Redesigning a minibinder for a type 11 methyltransferase

The target is methyltransferase type 11 from Alphaproteobacteria.

Target sequence: MGDYLTLEPSAGTGQLARALIAAGHSPQELTMIERHHALAAALRKIGPTIHRCFLDYAEDVKGRAVFPRIVMNPPFRDVRKHIEAAHSLLDRGGHMEPATLVALVPVTFEHPEAEHLETLPPDTFSTARVHTKIIRIRR

Starting binder: NLLDEDDDGFISFEEYRDYMRDYLKMYKGVSASELLASLMEHMPKEEVKEFRKRRKKSKKGDDDDDEELIVEIMIRQAIQLAALAQVLAEERRR

Predicted starting complex, target first:
Amino acid sequence: MGDYLTLEPSAGTGQLARALIAAGHSPQELTMIERHHALAAALRKIGPTIHRCFLDYAEDVKGRAVFPRIVMNPPFRDVRKHIEAAHSLLDRGGHMEPATLVALVPVTFEHPEAEHLETLPPDTFSTARVHTKIIRIRR
Amino acid sequence: NLLDEDDDGFISFEEYRDYMRDYLKMYKGVSASELLASLMEHMPKEEVKEFRKRRKKSKKGDDDDDEELIVEIMIRQAIQLAALAQVLAEERRR
Repeated sequence: MGDYLTLEPSAGTGQLARALIAAGHSPQELTMIERHHALAAALRKIGPTIHRCFLDYAEDVKGRAVFPRIVMNPPFRDVRKHIEAAHSLLDRGGHMEPATLVALVPVTFEHPEAEHLETLPPDTFSTARVHTKIIRIRR
Repeated sequence: NLLDEDDDGFISFEEYRDYMRDYLKMYKGVSASELLASLMEHMPKEEVKEFRKRRKKSKKGDDDDDEELIVEIMIRQAIQLAALAQVLAEERRR
């Protein structure tokens, strides 16, 4: 298995990027998108980073750029918009295997092409109960 | 090492907190308020409400109070994000 070009929309503080690298992902095959300029600067120490709002980025590159892998922890206020934007960029890009998007989303999120993989346990450190799940979309 | 389980088979909260504080040093030039806002964008709304109440009751916009909240949030998110990263790693092995 070779490295695939991988997009991380809305990378934030880089915890997901670092977890990917710890799991064996090549930093140079990861493209991160982050709208906050200072966070984007920090992310560039981890790997290639584009200082953009992801929704704007996706609209600008639609039809021109594709990613065979997408991994995301989207802003929860706009989960559907972020998932649809990412889905529009999902494409095998010449690879034989299906393109794969995996995302952490609220447990209530539904998408007709999403496969439910795992419900994550509630957070025991606060009084609010956290209900999130991991989904997968293949193309 | 930094993310090893403790002797009880679980990573202690204090060990993980120390790791995260060293990790935060990488974010020079980002205020605690900005970092907290970014982290809260990725939280369920129920948790956001809880942390806003805790932050509002914190007097004086104390940066140390925000840093403690940041560390708490980052610890919780790291477990979830490690699970997400492992899903993609398993896809690569196919």

Every structure and every change in binding described here is a computational prediction, unconfirmed by measurement.

Problem: Would a binder carrying Glu72Arg and Ala83Gly be predicted to bind better or worse than the starting design?

Solution: About the same, so the start remains the incumbent. In the binder's fourth helix, Arg72 rests against target Phe125, which the glutamate only grazed. Ala83 merely brushed target Leu120 and Ile134, so glycine seems to have little packing to lose.

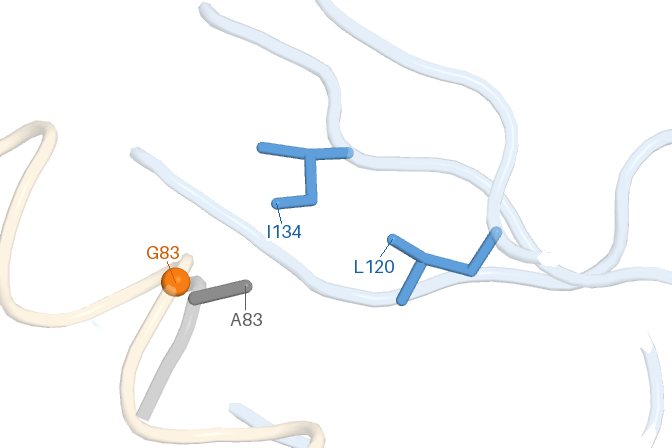
Ala83Gly near target Leu120 and Ile134, with the old side chain in gray, the new in orange and target residues in blue. Dashes in these pictures mark polar contacts in a single prediction; the text counts only contacts that most of the models share.

Problem: Would Met20Tyr with Leu84Phe make a stronger or a weaker candidate?

Solution: Stronger, the prediction says, and this variant becomes the incumbent. Leu84, in the fourth helix, sat among target Leu16, Val71, Val102, Ala103 and Ile134. Phenylalanine keeps those neighbors and reaches Leu104 too, plausibly filling this hydrophobic pocket more completely. Position 20 has no lasting target contact either way, but nearby binder Asp22 gains a salt bridge to target Arg18, so the credit cannot be cleanly assigned.

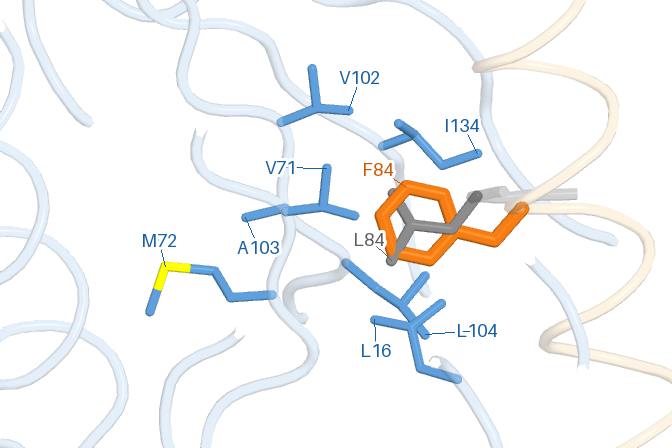
Leu84Phe among target Leu16, Val71, Val102, Leu104 and Ile134.

Problem: Is Leu35Ile with Arg92Ser something I'd regret ordering?

Solution: Probably; predicted binding gets far worse. In the second helix, Ile35 only skims target Thr13, where leucine made firm contact. Near the binder's C-terminus, Ser92 trades arginine's hydrogen bond to target His25 for one to Arg69. This removes a close pairing of positive charges with Arg69, but apparently the relief does not cover the losses.

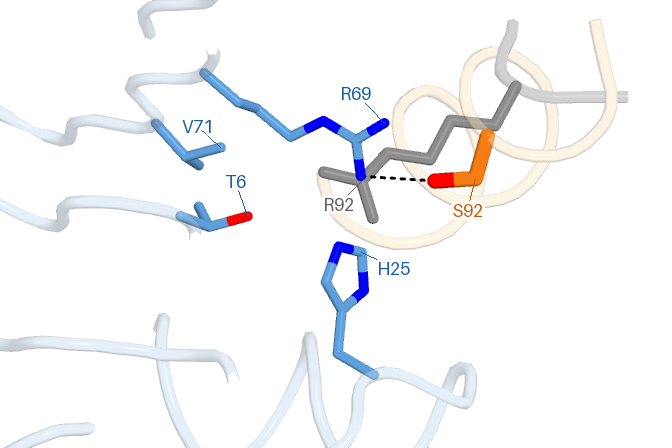
Arg92Ser beside target His25 and Arg69.

Problem: Are Glu50Gln and Ala85Asn likely to hurt the interaction?

Solution: Yes, they are predicted to hurt it badly. Glu50, in the third helix, hydrogen-bonded to target Ser126 and the Thr127 backbone, while neutral glutamine finds no lasting partner. Ala85 nestled against target Ala19 and Leu20, a nonpolar spot that probably suits the larger, polar asparagine poorly. Either substitution could be responsible.

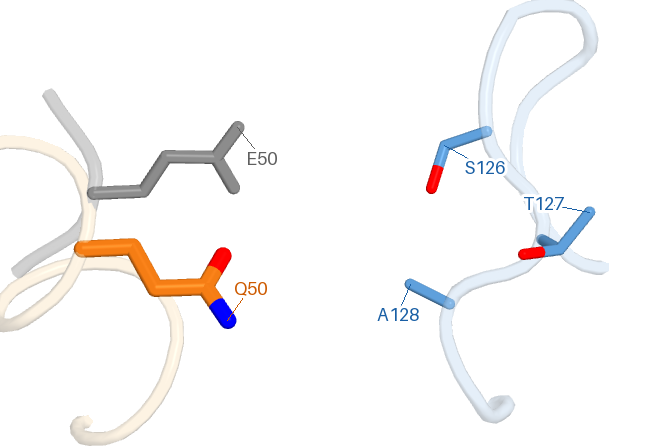
Glu50Gln beside target Ser126, Thr127 and Ala128.

Problem: Would the Ala83Gly and Arg92Thr variant bind better or worse than the incumbent?

Solution: Far worse, by prediction. Thr92 contacts target Arg69 but gives up the hydrogen bond to His25, as serine did. Gly83 again removes only a glancing contact. Since glycine was tolerated in the first trial, suspicion falls on the loss of Arg92, although glycine may also loosen the helix.

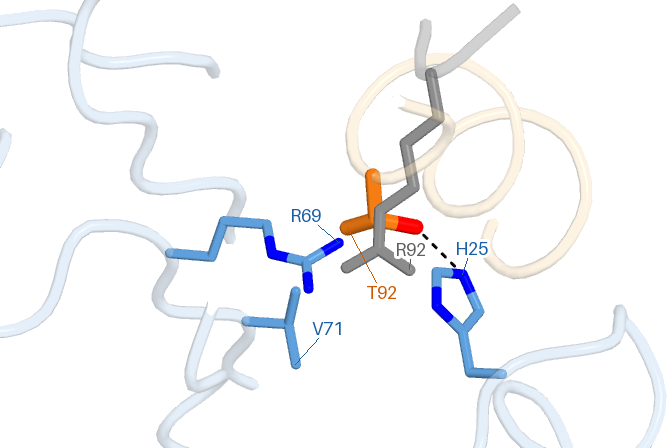
Arg92Thr near target His25 and Arg69, with the old binder laid onto the new pose.

Problem: Would Arg76Phe with Gln80Phe make a stronger or a weaker candidate?

Solution: Much weaker, it seems from the modelling. Both positions lie in the fourth helix. Arg76 lay against target Phe125 and hydrogen-bonded to its backbone, whereas Phe76 finds no stable contact. Phe80 meets target Leu120 and Pro122, but drops glutamine's contact with Leu104 and hydrogen bond to Thr132. The rings may simply fit this partly polar edge badly.

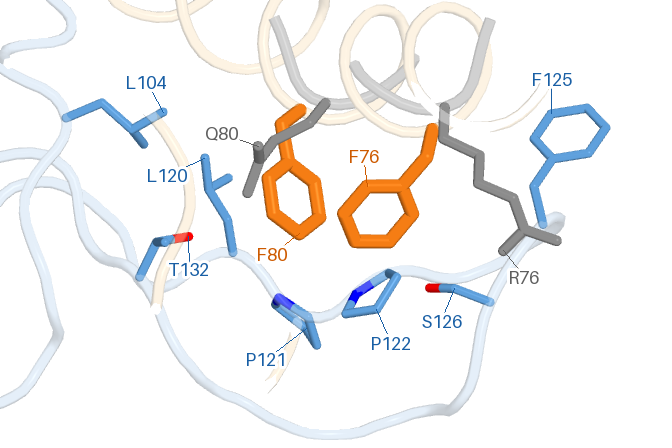
Gln80Phe and Arg76Phe near target Leu104, Leu120, Pro122, Phe125 and Thr132.

Problem: Would I regret ordering Met74Lys with Ala85Ser?

Solution: Probably; predicted binding is far worse. The variant has no reliable docked arrangement, so only the old contacts offer clues. Met74 leaned on target Gln15, and lysine could bring a positive charge near target Arg18. Serine, like asparagine earlier, puts a polar group where binder Ala85 met target Ala19 and Leu20. Both explanations are tentative.

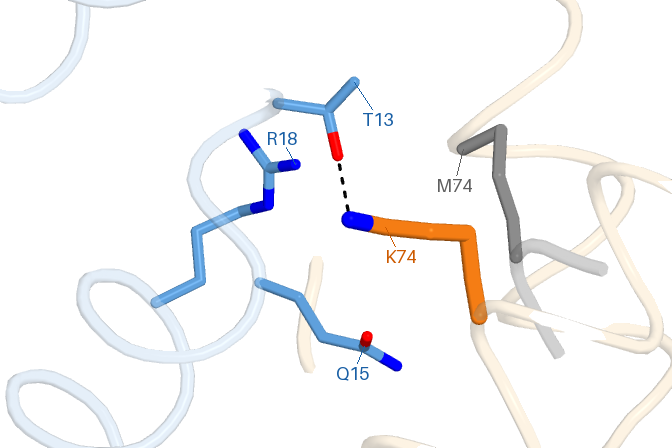
Met74Lys near target Thr13, Gln15 and Arg18.

Problem: Could you tell me whether Glu50Arg with Ala83Gly is likely to hurt the interaction?

Solution: Yes, the prediction is that it hurts. Arg50 only brushes target Ala128, abandoning the hydrogen bonds to Ser126 and Thr127, and Gly83 has no persistent contact. A carboxylate accepts hydrogen bonds from hydroxyl and backbone NH groups, which arginine's side chain cannot do, so position 50 is the likelier cause.

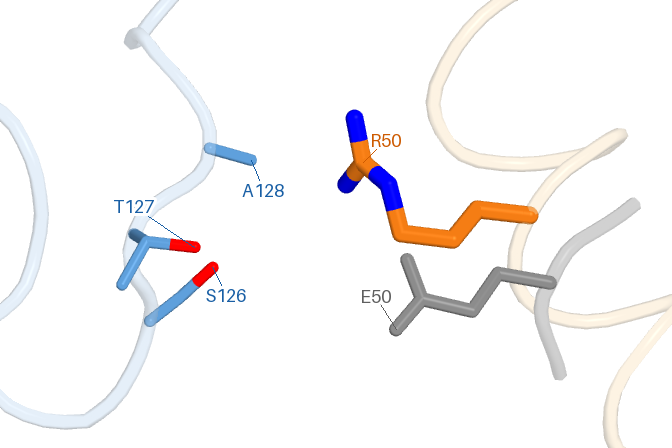
Glu50Arg beside target Ser126, Thr127 and Ala128.

Problem: Would the Glu34Leu and Leu88Tyr variant bind better or worse than the incumbent?

Solution: Better, as computed, and it becomes the new incumbent. Leu34, in the second helix, keeps glutamate's contact with target His36 and adds target Leu39. Tyr88 keeps leucine's contacts with target Val71 and Val102 and extends to Leu20. Both plausibly bury more nonpolar surface, and neither is tested alone. Binder Met26, Tyr27 and His42 also gain hydrogen bonds to the target.

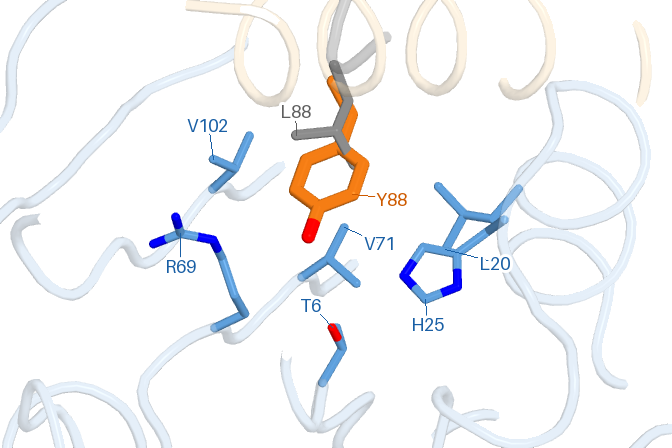
Leu88Tyr among target Leu20, His25, Arg69, Val71 and Val102.

Problem: Would Leu35Gln with Leu39Gln make a stronger or a weaker candidate?

Solution: Weaker, the prediction suggests. Position 35 makes only slight contact before and after. Binder Leu39 pressed against target Thr13, and glutamine replaces that packing with hydrogen bonds to Thr13 and Gln15, while binder Tyr27 loses its own bond to Gln15. Polar groups must shed water to make such bonds, which may leave them worth less than the leucine.

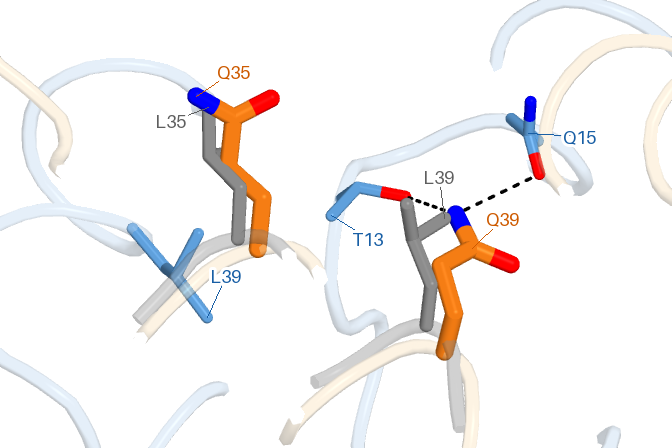
Leu39Gln and Leu35Gln near target Thr13, Gln15 and Leu39.

Problem: Is Met26Leu with Arg94Gln an order I'd regret?

Solution: Not really; predicted binding is about unchanged, and the incumbent stays. In the first helix, Leu26 retains the backbone hydrogen bond to target Lys45 but loses methionine's packing against Ala42 and Ile46. At the binder's tip, Gln94 removes a positive charge near target Arg136. The effects may cancel, or both may be small.

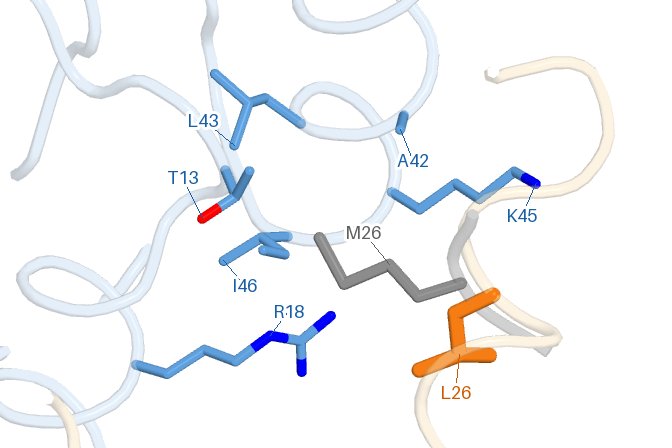
Met26Leu near target Ala42, Lys45 and Ile46.

Problem: Are Leu39Lys and Pro44Ala likely to hurt the interaction?

Solution: Yes, severely, according to the prediction. No dependable complex emerges. Lysine puts a charge where binder Leu39 covered target Thr13. Pro44, in the loop between the second and third helices, sat against target Phe76 and Val130, and alanine may sacrifice both that fit and the loop's rigidity.

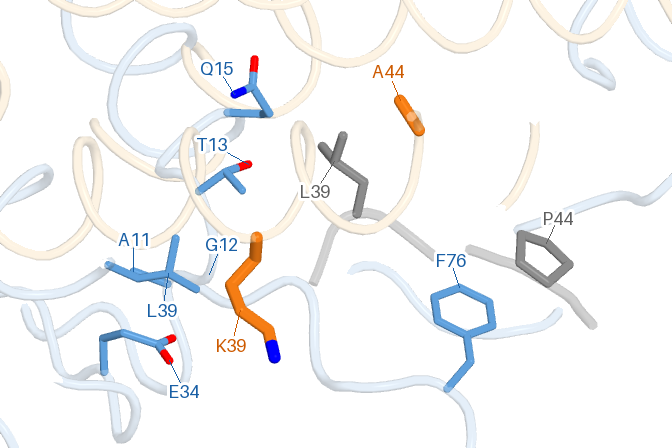
Pro44Ala and Leu39Lys near target Thr13, Gln15 and Phe76, with the variant laid onto the earlier design's pose.

Problem: Would the Phe10Met and Glu91Arg variant bind better or worse than the incumbent?

Solution: Neither; it is predicted to be about the same and is not kept. Phe10, in an early loop, only grazed target Phe125, and methionine makes no lasting contact. Arg91 still leans on target Leu117 but turns a salt bridge with Arg136 into a meeting of like charges. The contacts do not explain why this costs so little.

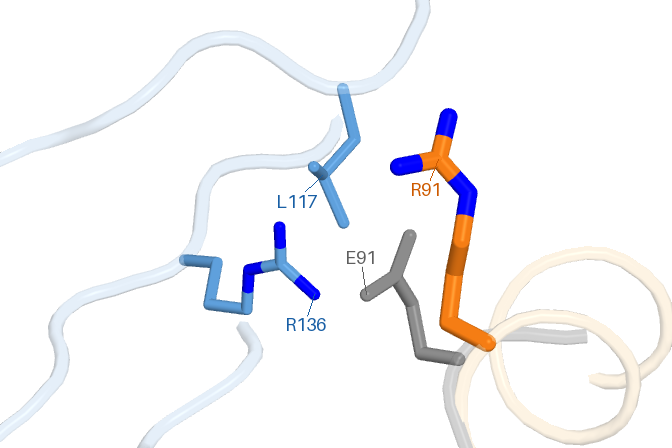
Glu91Arg beside target Leu117 and Arg136.

Problem: Would Arg76Ile with Ile79Arg make a stronger or a weaker candidate?

Solution: Neither; it looks equivalent in the prediction, so the incumbent holds. Ile76 stays against target Asp123 and Phe125, without arginine's salt bridge or hydrogen bond. Arg79 loses isoleucine's contact with Phe125, which binder Phe51 now touches. Staying in contact may matter more at position 76 than charge, since isoleucine manages it and phenylalanine did not. Binder Glu50 also loses hydrogen bonds here, so those are not always essential.

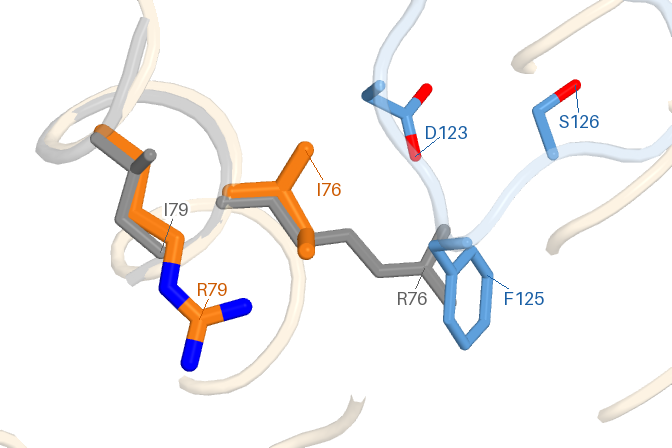
Arg76Ile and Ile79Arg near target Asp123, Phe125 and Ser126.

Problem: Would I regret ordering Pro44Met with Leu81Phe?

Solution: Probably; predicted binding falls steeply. The modelling cannot place this binder with confidence. Leu81 fitted against target Gln15 and Leu16, where a rigid ring may be too bulky. Pro44 and its fit against target Phe76 and Val130 are also disturbed again, so the blame cannot be divided.

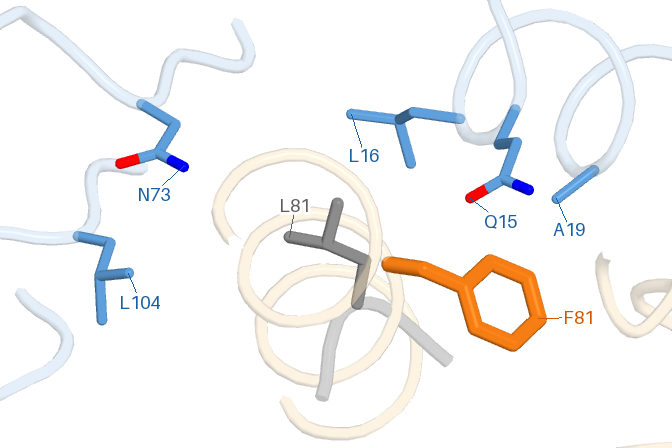
Leu81Phe near target Gln15, Leu16, Ala19 and Asn73.

Problem: Could you tell me whether Phe10Glu with His42Arg is likely to hurt the interaction?

Solution: No, the predicted interaction stays about the same, and the incumbent remains. Position 10 again gives up only a faint touch on target Phe125. In the second helix, Arg42 preserves histidine's hydrogen bond to the target Ser10 backbone and its packing against Asn73 and Pro75, adding a bond to the Asn73 backbone. Either hydrogen-bond donor appears to serve.

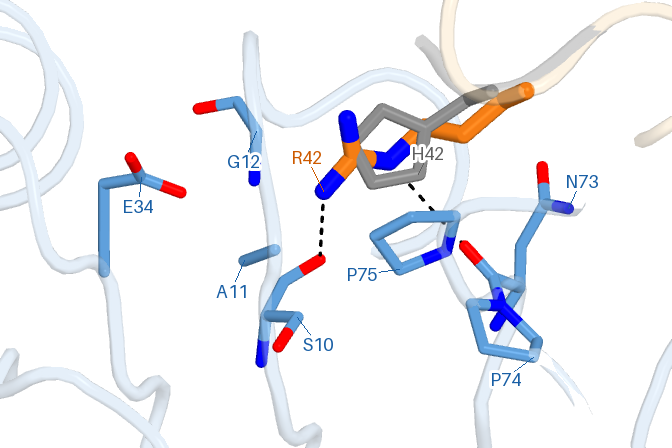
His42Arg near target Ser10, Asn73 and Pro75.

Problem: Would the Val30Tyr and Gln80Lys variant bind better or worse than the incumbent?

Solution: Worse, by prediction. In the loop after the first helix, Tyr30 leaves valine's spot on target Ala38 for Leu39 and Ala42. Nearby binder Met26 and Tyr27 lose hydrogen bonds to the target backbone, hinting that the ring displaces them. Lys80 reaches target Leu104, where glutamine only skirted the area, and a charge beside that nonpolar residue may also be costly.

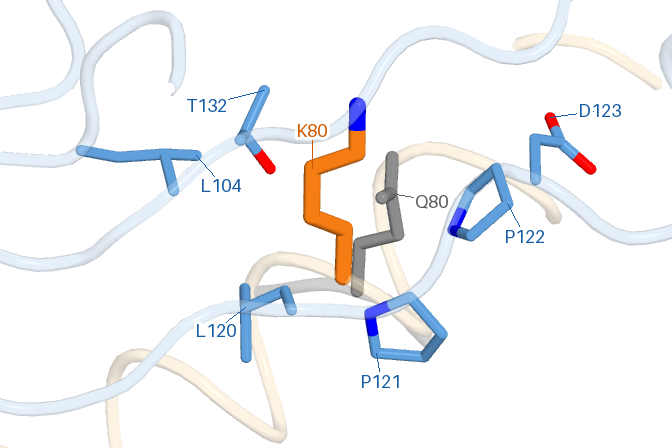
Gln80Lys near target Leu104, Leu120, Pro122 and Thr132.

Problem: Would Val30Ile with Ala83Phe make a stronger or a weaker candidate?

Solution: Neither; the two are predicted to be equivalent. Ile30 keeps target Ala38 and adds target Leu39, while Phe83 spreads over target Glu118, Leu120 and Ile134. Binder Pro44 and Glu46 shift from target Val130 to His131, so the extra packing may be offset by a changed fit elsewhere.

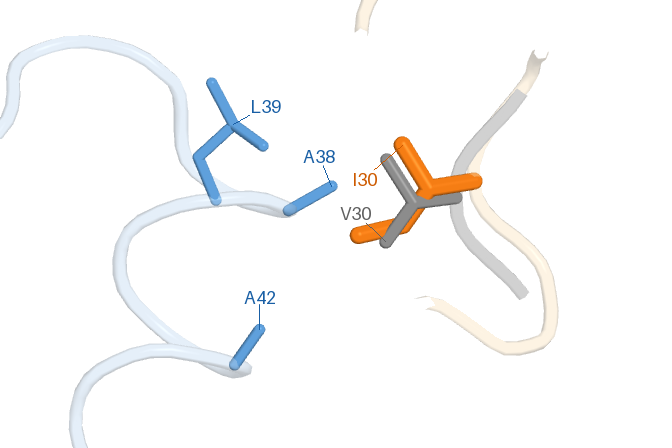
Val30Ile beside target Ala38, Leu39 and Ala42.

The best design overall carries Met20Tyr, Leu84Phe, Glu34Leu and Leu88Tyr, and is predicted to bind better than the start.

Final binder: NLLDEDDDGFISFEEYRDYYRDYLKMYKGVSASLLLASLMEHMPKEEVKEFRKRRKKSKKGDDDDDEELIVEIMIRQAIQLAAFAQVYAEERRR

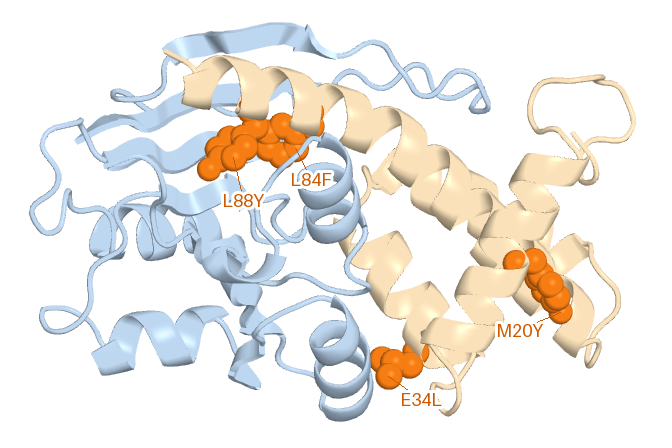
The final complex, with the target pale blue, the binder pale orange and side chains that differ from the start as orange spheres.

The predictions favor a binder whose fourth helix fills the target's hydrophobic patch around Leu16, Leu20, Val71, Val102 and Ile134. That means aromatic side chains at binder positions 84 and 88, leucine at 81 and a small nonpolar residue at 85. They also favor leucines at binder positions 34 and 39, Met74 against target Gln15, and Pro44 against target Phe76 and Val130.

Around that core, the preferred binder residues are Arg92 reaching target His25, Glu50 facing target Ser126 and Thr127, Gln80, and histidine or arginine at 42 to bond with the target backbone. Binder positions 10, 83, 91 and 94 look more forgiving.

Because substitutions come in pairs, the warnings are inferences. The predictions disfavor polar residues at binder positions 39 and 85, short side chains at 92, replacing Pro44 or Glu50, and adding rings indiscriminately at 30, 76, 80 or 81.